The target is the protein component of ribonuclease P, the enzyme that trims the leader from precursor tRNAs; this version comes from Erysipelotrichia and may be one domain of the full chain. Its sequence is: MKKELRVKTNEEFQKIITCGKCKTSHSFVMCYYPTEKERDRIGISVGKKIGNAVIRNKVKRQVRMMVQQSCNFKTGYDYIFIVRTNYLKFDYQKNKNDLSRLYNSVYNR

The binder is a nanobody, which starts as: EVQLVESGGGVVQPGGSLRLSCVASRIDYILSRVAWYRQTPGNQRDWLATITEDDKTNYADSVKGRFTVSRDNAKNTVYLQMNSLRPEDTALYYCRDVFENYWGQGTLVTVSS

The two are predicted to dock like this:
């Protein structure tokens, strides 16, 4: 995922998660907020309840890969994917399918 | 499954104060990042304040200086202290666990003379 497609600042992150709309799946909370930029940006949040730093970094890398495979970055929104603790109960493919269904529920493409 | 539970709402005069509480429905669920919202009939929920898992706080301009969010980790409770209340603060108040997106049913605050 290119750096220009990432939510970069804590302030941008907080605006999306507090002021945006959020949908919940088994493994994710997806918050989204309209963007005025030409391309959508995506942020990933992996909280301390998920595990230690090694585990959180592994999960973050996995979710980045899922986003690259599932999202088209041309929807008019910025997104934050928050990983729920349920993520750990499912394998990569099930979590990817879950993310894809959640993302497509806002934007049918 | 976890729900949040708000309490402390009621009727208060303009200029008065109230303290709202937020707890989880399960005693073993530890609150992490909690945000407060309010809603008037026919409108969307408005964000008011957030307390992070590291006890950092942030406020909407409309309540800054009047409202304070805090946490008591020993009681696993988050509070919203509301001072200098105005009639326009009349609303249903909700807390939200941001990372799991758990909500409560709300507690009603009415500010009237």
């Amino acid at each position: 995922m290119k750096k220009e497609l990432r939510v970069k600042t804590n302030e941008e992150f907080q605006k999306i998660i507090t002021c945006g709309k959020c949908k919940t799946s088994h493994s994710f909370v997806m918050c989204y907020y309209p963007t005025e930029k030409e391309r959508d940006r995506i942020g990933i949040s992996v909280g301390k309840k998920i595990g230690n730093a090694v585990i959180r970094n592994k999960v973050k890398r996995q979710v980045r890969m899922m986003v690259q495979q599932s999202c088209n970055f041309k929807t008019g929104y910025d997104y934050i994917f928050i990983v729920r603790t349920n993520y750990l109960k499912f394998d990569y493919q099930k979590n990817k399918n879950d993310l894809s269904r959640l993302y497509n529920s806002v934007y049918n493409r | 499954e976890v729900q949040l539970v708000e309490s402390g709402g009621g009727v208060v005069q303009p200029g008065g104060s109230l303290r709202l509480s937020c707890v989880a429905s399960r005693i073993d669920y530890i609150l992490s990042r909690v945000a407060w919202y309010r809603q008037t009939p026919g409108n969307q929920r408005d964000w008011l304040a957030t307390i992070t898992e590291d006890d950092k706080t942030n406020y909407a301009d409309s309540v800054k200086g009047r409202f304070t969010v805090s946490r008591d980790n020993a009681k696993n409770t988050v509070y919203l202290q509301m001072n200098s209340l105005r009639p326009e603060d009349t609303a249903l108040y909700y807390c939200r666990d941001v990372f799991e997106n758990y909500w409560g049913q709300g507690t009603l605050v009415t500010v009237s003379s």

Residues are numbered straight along each chain as shown, not by an antibody scheme. Each effect described here is inferred from how a structure prediction model rates the interface, so poses and outcomes alike are computed, not measured.

In the starting model, the binder's CDR3 does much of the work. Its R96 side chain hydrogen-bonds to the backbone of target I17, and V98 rests against the same isoleucine, which lies in a helix. F99 covers I82 on a strand, E100 pairs its negative charge with R84 in a loop, and N101 hydrogen-bonds to T24 while resting against V29, both on strands. CDR2 adds a salt bridge from D54 to helical K48, and in CDR1 the backbone of I30 hydrogen-bonds to K49. Two framework residues complete the contact: the side chain of Y37 bonds to the backbone of T18, and W47 lies against T18 itself.

The first variant combines R33→Y in CDR1 with E100→L in CDR3. R33 only grazes the target's F13, Q14 and I17, whereas E100 contacts R84 and forms a salt bridge with it. These replacements are predicted to loosen the binder's grip on the target. The model does not settle on a reliable placement for either new side chain. Leucine cannot offer R84 a negative charge, which may contribute, but the two changes are not separated. The working design remains the starting one.

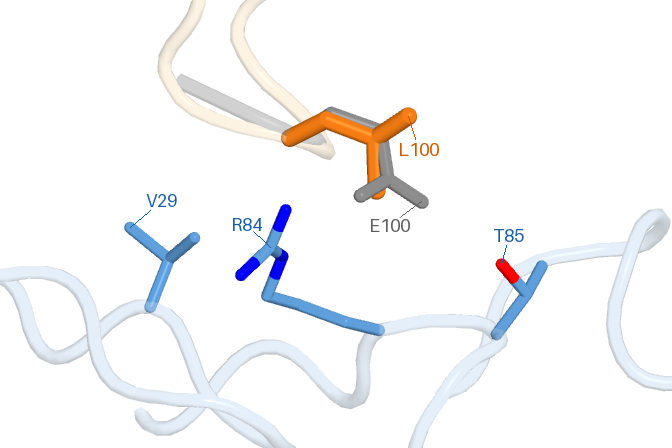
Close-up of E100→L, laid onto the earlier design's pose, with the old side chain gray, the new one orange and target residues V29, R84 and T85 blue. In every panel, a dashed line is a polar contact in that particular model; the text counts only contacts that most of the models share.

The next variant is F99→Y in CDR3, where the phenylalanine covers target I82. Compared with the working design, it is predicted to be better. Y99 still covers I82, so the listed contact does not show where the gain comes from. One possibility is that tyrosine keeps the aromatic ring while its hydroxyl suits a partly polar surface. Y99 enters the working design.

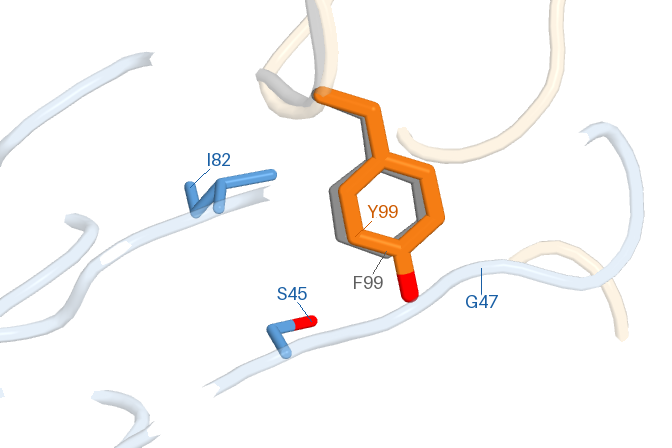
Close-up of F99→Y with target residues S45, G47 and I82.

At the same position, Y99→H replaces the tyrosine that now lies over I82. Should the binder carry this replacement, its affinity for the target is expected to hold roughly steady. H99 rests on I82 as well, and its smaller aromatic ring probably preserves enough of that contact. With no clear gain, the working design keeps Y99.

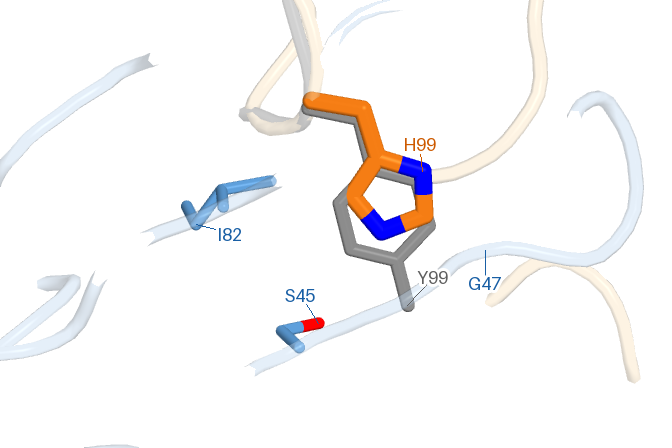
Close-up of Y99→H with target residues S45, G47 and I82.

Y102→D lies near the end of CDR3, where the tyrosine makes only slight contact with target R84. The modelled interaction between the target and this variant suffers severely. No dependable position emerges for D102, even though its charge is opposite to that of R84. So slight an original contact does not explain so large a loss; perhaps the tyrosine's bulk helps support the loop. The working design keeps Y102.

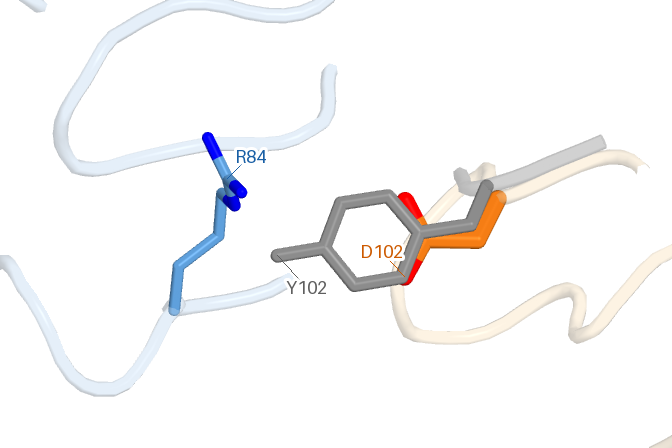
Close-up of Y102→D with target residue R84.

V98→D/Y99→H changes two neighbors in CDR3: V98 rests against target I17, and Y99 against I82. The pair is predicted to worsen binding by a wide margin, and neither new side chain is placed with confidence. Because Y99→H alone is predicted to be nearly neutral, suspicion falls on V98→D, which puts a charge where a nonpolar side chain met an isoleucine. An effect of the combination remains possible. Neither replacement is carried forward.

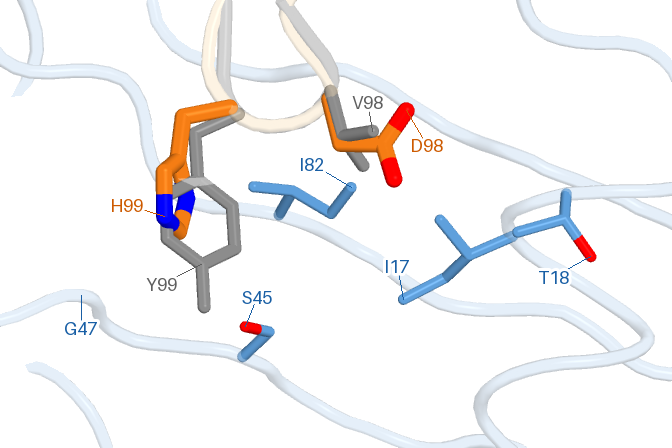
Close-up of Y99→H/V98→D, laid onto the earlier design's pose, with target residues I17, T18, S45, G47 and I82.

Y29→V/Y99→R joins a CDR1 change to one in CDR3. Y29 lightly touches target K49, while Y99 covers I82. With both replacements, the binder's grip on the target is predicted to loosen greatly. The new contacts cannot be read reliably. Both changes remove an aromatic ring, and arginine also brings positive charge toward a surface that already contains lysines, but this variant cannot divide the blame. The working design retains both tyrosines.

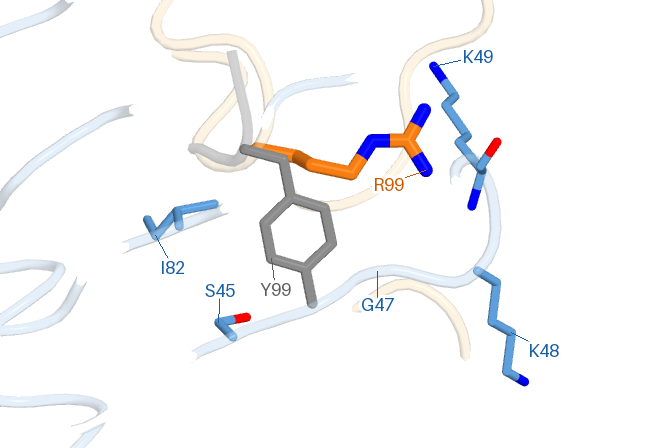
Close-up of Y99→R, laid onto the earlier design's pose, with target residues S45, G47, K48, K49 and I82.

Y29→F/D54→E makes two conservative changes, one in CDR1 and one in CDR2. Y29 has its light contact with K49, and D54 its salt bridge with K48. Set against the working design, this variant is predicted to be far worse. Neither replacement has a trustworthy placement. Glutamate keeps the negative charge but is longer than aspartate, so a poorer fit beside K48 is plausible; the lost tyrosine hydroxyl could matter too. Y29 and D54 stay.

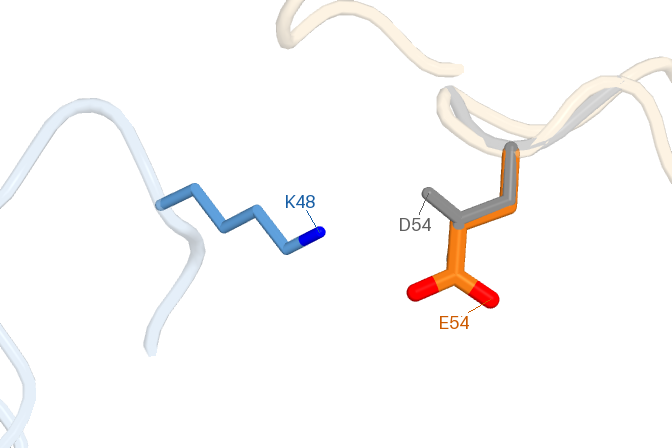
Close-up of D54→E, laid onto the earlier design's pose, with target residue K48.

D54→R/E100→I alters two acidic residues. D54 in CDR2 forms the salt bridge with K48; E100 in CDR3 forms one with R84 and, in the working design, its side chain also hydrogen-bonds to the backbone of T85. Should the binder carry both replacements, its affinity for the target is expected to fall sharply. The model offers no firm position for either. The likely reason is charge: arginine would repel K48, and isoleucine cannot pair with R84. Their separate shares are unknown, and both acids remain in the working design.

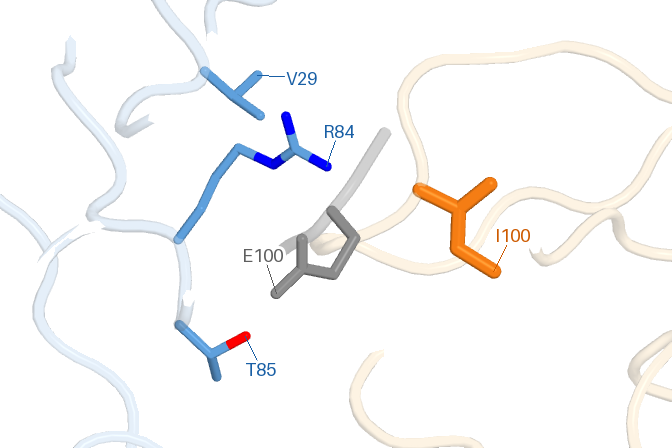
Close-up of E100→I, laid onto the earlier design's pose, with target residues V29, R84 and T85.

I30→Y/N101→V pairs a CDR1 position with one in CDR3. I30 hydrogen-bonds to K49 through its own backbone, and N101 bonds to T24 while resting against V29. The modelled interaction between the target and this variant is badly impaired. Neither new residue is confidently positioned. Valine could still meet V29 but has no polar group in its side chain for T24, a plausible part of the loss. The pair is not carried forward.

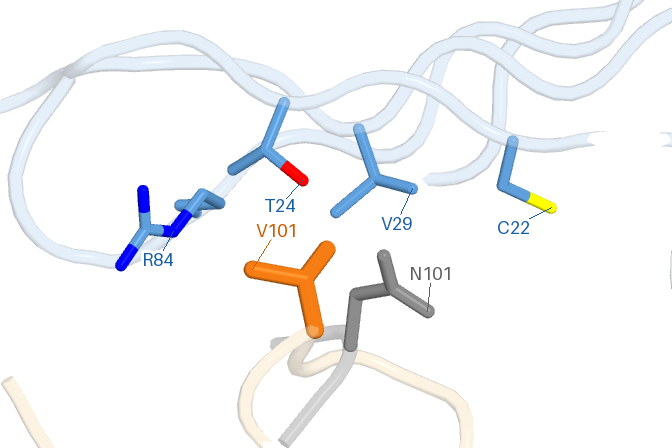
Close-up of N101→V with target residues C22, T24, V29 and R84.

N101→M tests the asparagine position by itself, with the same T24 hydrogen bond and V29 contact at stake. It is predicted to worsen binding markedly. M101 has no reliable pose. Methionine is nonpolar and bulkier than asparagine, so it probably gives up the bond to T24 and may fit less well. N101 remains.

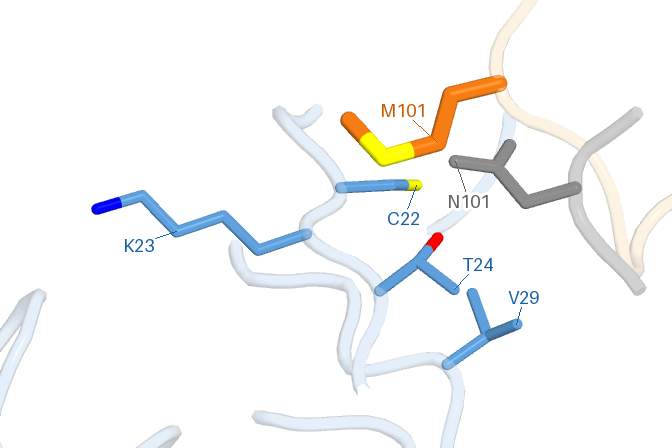
Close-up of N101→M with target residues C22, K23, T24 and V29.

N101→P puts a rigid, nonpolar residue in place of the asparagine that contacts T24 and V29. This change is predicted to loosen the binder's grip on the target considerably. Again the position of the new residue is unclear. Proline's side chain cannot hydrogen-bond to T24, which may account for part of the drop. The working design is unchanged.

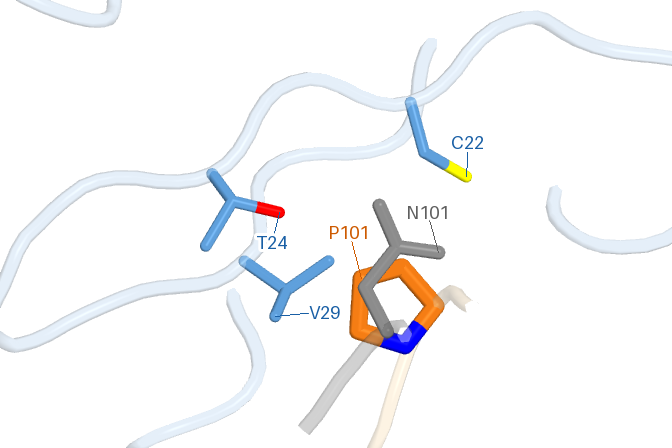
Close-up of N101→P with target residues C22, T24 and V29.

D54→Q/R96→Y touches CDR2 and CDR3 together. D54 forms the salt bridge with K48, and the side chain of R96 hydrogen-bonds to the backbone of I17. Next to the working design, the variant is predicted to be much worse. Neither glutamine nor tyrosine is placed with confidence. Glutamine is polar but uncharged, so it cannot keep the salt bridge; whether that or the loss of R96 matters more is unresolved. D54 and R96 stay.

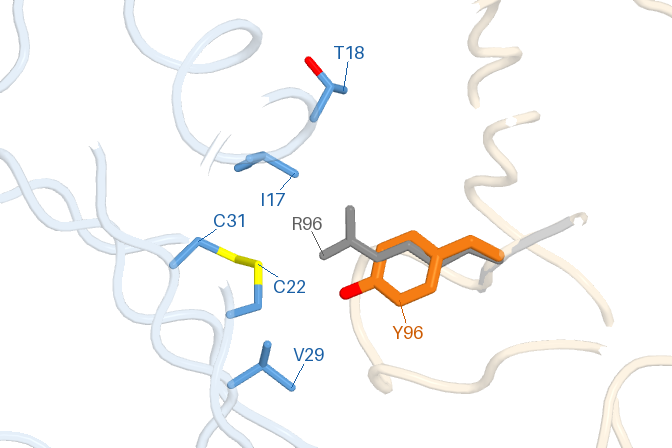
Close-up of R96→Y, laid onto the earlier design's pose, with target residues I17, T18, C22, V29 and C31.

I30→S/N101→A trims two side chains. The backbone of I30 bonds to K49, while N101 contacts T24 and V29. Should the binder carry this pair, its affinity for the target is expected to drop steeply. No new contact can be assigned securely. Alanine lacks the polar group that asparagine offers T24, a likely contributor, though serine at position 30 may also do harm. Both original residues are kept.

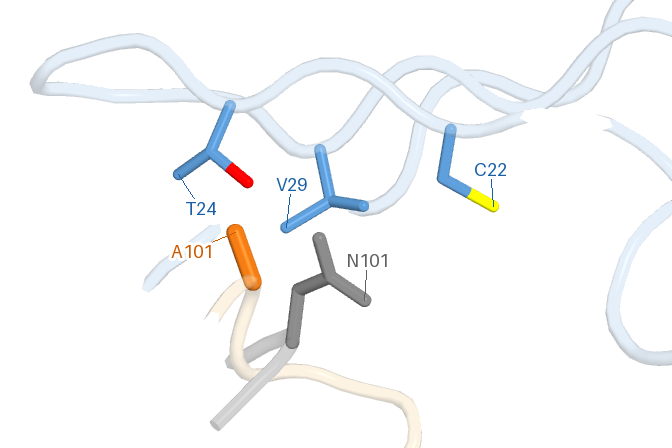
Close-up of N101→A, laid onto the earlier design's pose, with target residues C22, T24 and V29.

V98→D/E100→K changes the charge at two CDR3 positions. V98 lies against I17; E100 has its salt bridge to R84 and its hydrogen bond to the backbone of T85. The predicted interaction between the target and this variant suffers heavily. Neither side chain finds a confident place. Aspartate is poorly matched to I17, and lysine would repel R84, so both changes look unfavorable, but their effects are not isolated. V98 and E100 remain.

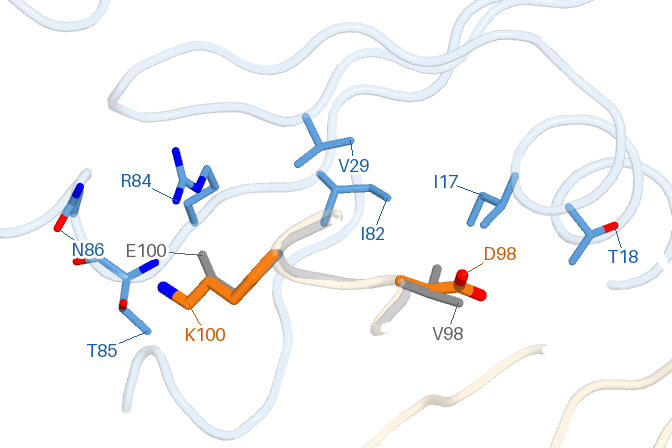
Close-up of E100→K/V98→D, laid onto the earlier design's pose, with target residues I17, T18, V29, I82, R84, T85 and N86.

Y99→R alone replaces the tyrosine that covers I82. It is predicted to worsen binding greatly, and R99 has no dependable pose. Tyrosine and histidine both supply an aromatic ring here; arginine does not, and its positive charge may be unwelcome near the target's lysines. This single change is enough for a large predicted loss, which leaves the contribution of Y29→V in the earlier pair unknown. Y99 stays.

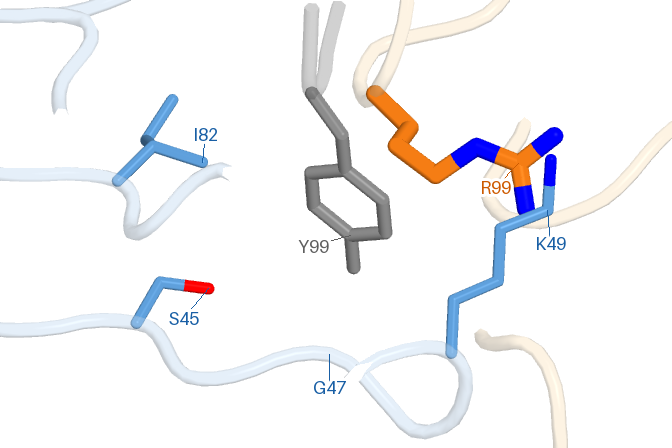
Close-up of Y99→R with target residues S45, G47, K49 and I82.

I30→F enlarges a CDR1 side chain whose backbone hydrogen-bonds to K49. With this replacement, the binder's grip on the target is predicted to weaken dramatically. F30 is not confidently placed. A side-chain change need not remove a backbone bond, so the contacts alone do not explain the result; the larger aromatic group may disturb the loop. I30 is retained.

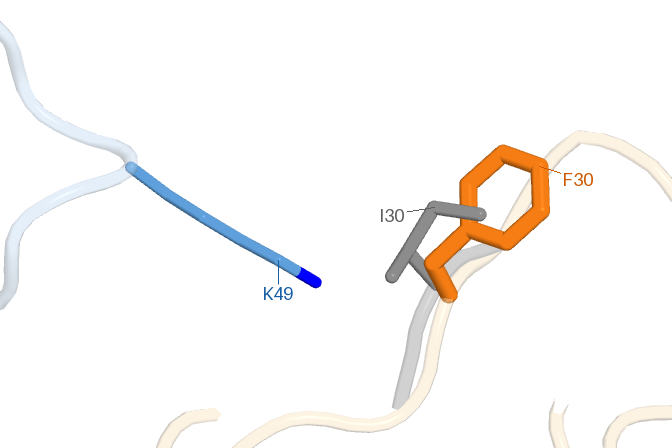
Close-up of I30→F, laid onto the earlier design's pose, with target residue K49.

Y29→D replaces the CDR1 tyrosine that lightly touches K49. Beside the working design, it is predicted to be worse. D29 makes no lasting contact with the target, despite a charge that could attract K49. Elsewhere, the binder's E53 now lies against K48 and Y99 against G47, yet these additions do not offset the loss. The aspartate may simply be too short to replace the tyrosine's reach. Y29 stays.

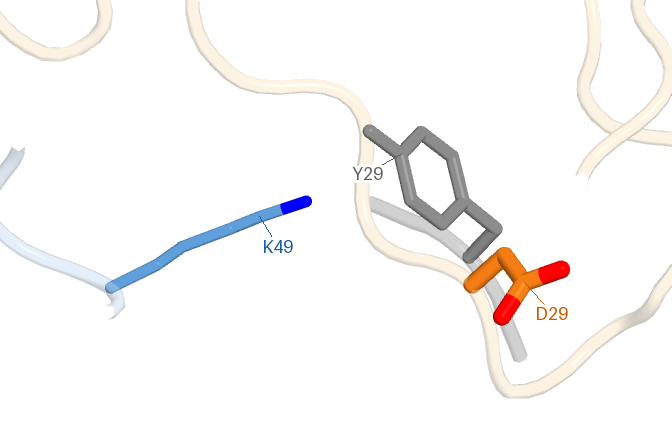
Close-up of Y29→D with target residue K49.

N58→Y is in CDR2, where the asparagine has no steady contact with the target. Should the binder carry this replacement, its affinity for the target is expected to rise. Y58 lies against Q14, and R33 now rests against I17. The larger aromatic side chain probably provides contact surface that asparagine lacked. Y58 joins Y99 in the working design.

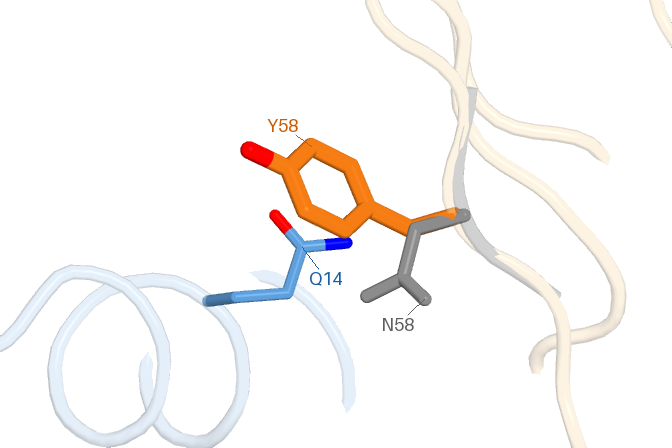
Close-up of N58→Y with target residue Q14.

R33→E/V98→P combines changes in CDR1 and CDR3. In the working design, R33 hydrogen-bonds to Q14 and rests against I17, which V98 also contacts. The modelled interaction between the target and this variant benefits. E33 keeps the bond to Q14 but not the contact with I17, while P98 still covers that isoleucine. E53, itself unchanged, now touches G47 and K48, and its side chain hydrogen-bonds to the backbone of K48. These extra contacts plausibly help, but which replacement brings them about is unresolved. Both are carried forward.

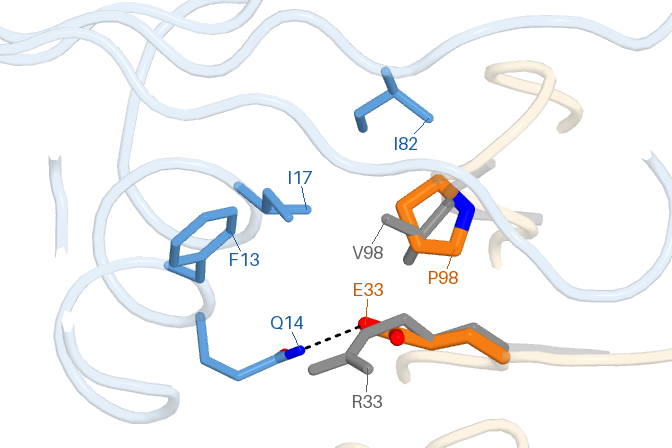
Close-up of V98→P/R33→E with target residues F13, Q14, I17 and I82.

With the series complete, this is the best design overall, carrying F99→Y, N58→Y, R33→E and V98→P, and predicted to be far better than the start: EVQLVESGGGVVQPGGSLRLSCVASRIDYILSEVAWYRQTPGNQRDWLATITEDDKTYYADSVKGRFTVSRDNAKNTVYLQMNSLRPEDTALYYCRDPYENYWGQGTLVTVSS

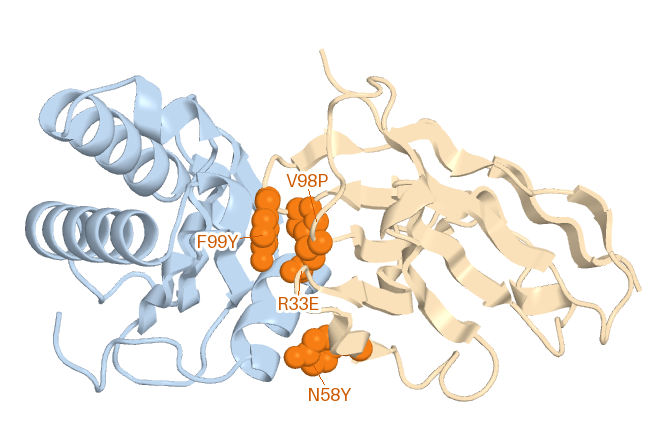
The whole final complex, with the target pale blue, the binder pale orange and the side chains that differ from the start shown as orange spheres.

What this target appears to want, according to the predictions, is a CDR3 that alternates its chemistry. Position 96 favors arginine, whose side chain reaches the backbone of I17, although its only replacement was tested in a pair. Position 98 favors a compact nonpolar residue against I17: valine and proline both keep that contact, while aspartate appears only in variants that fare badly. Position 99 favors an aromatic ring over I82, with tyrosine ahead of phenylalanine, histidine about equal to tyrosine, and arginine strongly disfavored. Position 100 favors glutamate facing R84 and T85; leucine, isoleucine and lysine all accompany losses, though never alone. Position 101 is the most demanding. Asparagine bonds to T24 and touches V29, and methionine or proline alone is predicted to be very damaging, in keeping with the losses seen when valine or alanine is paired with another change.

In CDR2, the predictions favor aspartate at 54 to pair with K48, with the caution that glutamate, glutamine and arginine were each tried only alongside another replacement. Glutamate at 53 adds contacts with G47 and K48, and tyrosine at 58 covers Q14. In CDR1, they favor keeping Y29, which hydrogen-bonds to K49 in the best model, and I30, where even a change to phenylalanine is costly for reasons the contacts do not reveal. Glutamate at 33 works in company with P98, but its own contribution is untested. Y102 also seems worth keeping despite its slight contact, while framework residues Y37 and W47 meet T18 throughout and were never varied.

The main things to avoid are positive charge facing K48 or R84, a charged side chain against I17, loss of the ring over I82, and a nonpolar replacement for N101.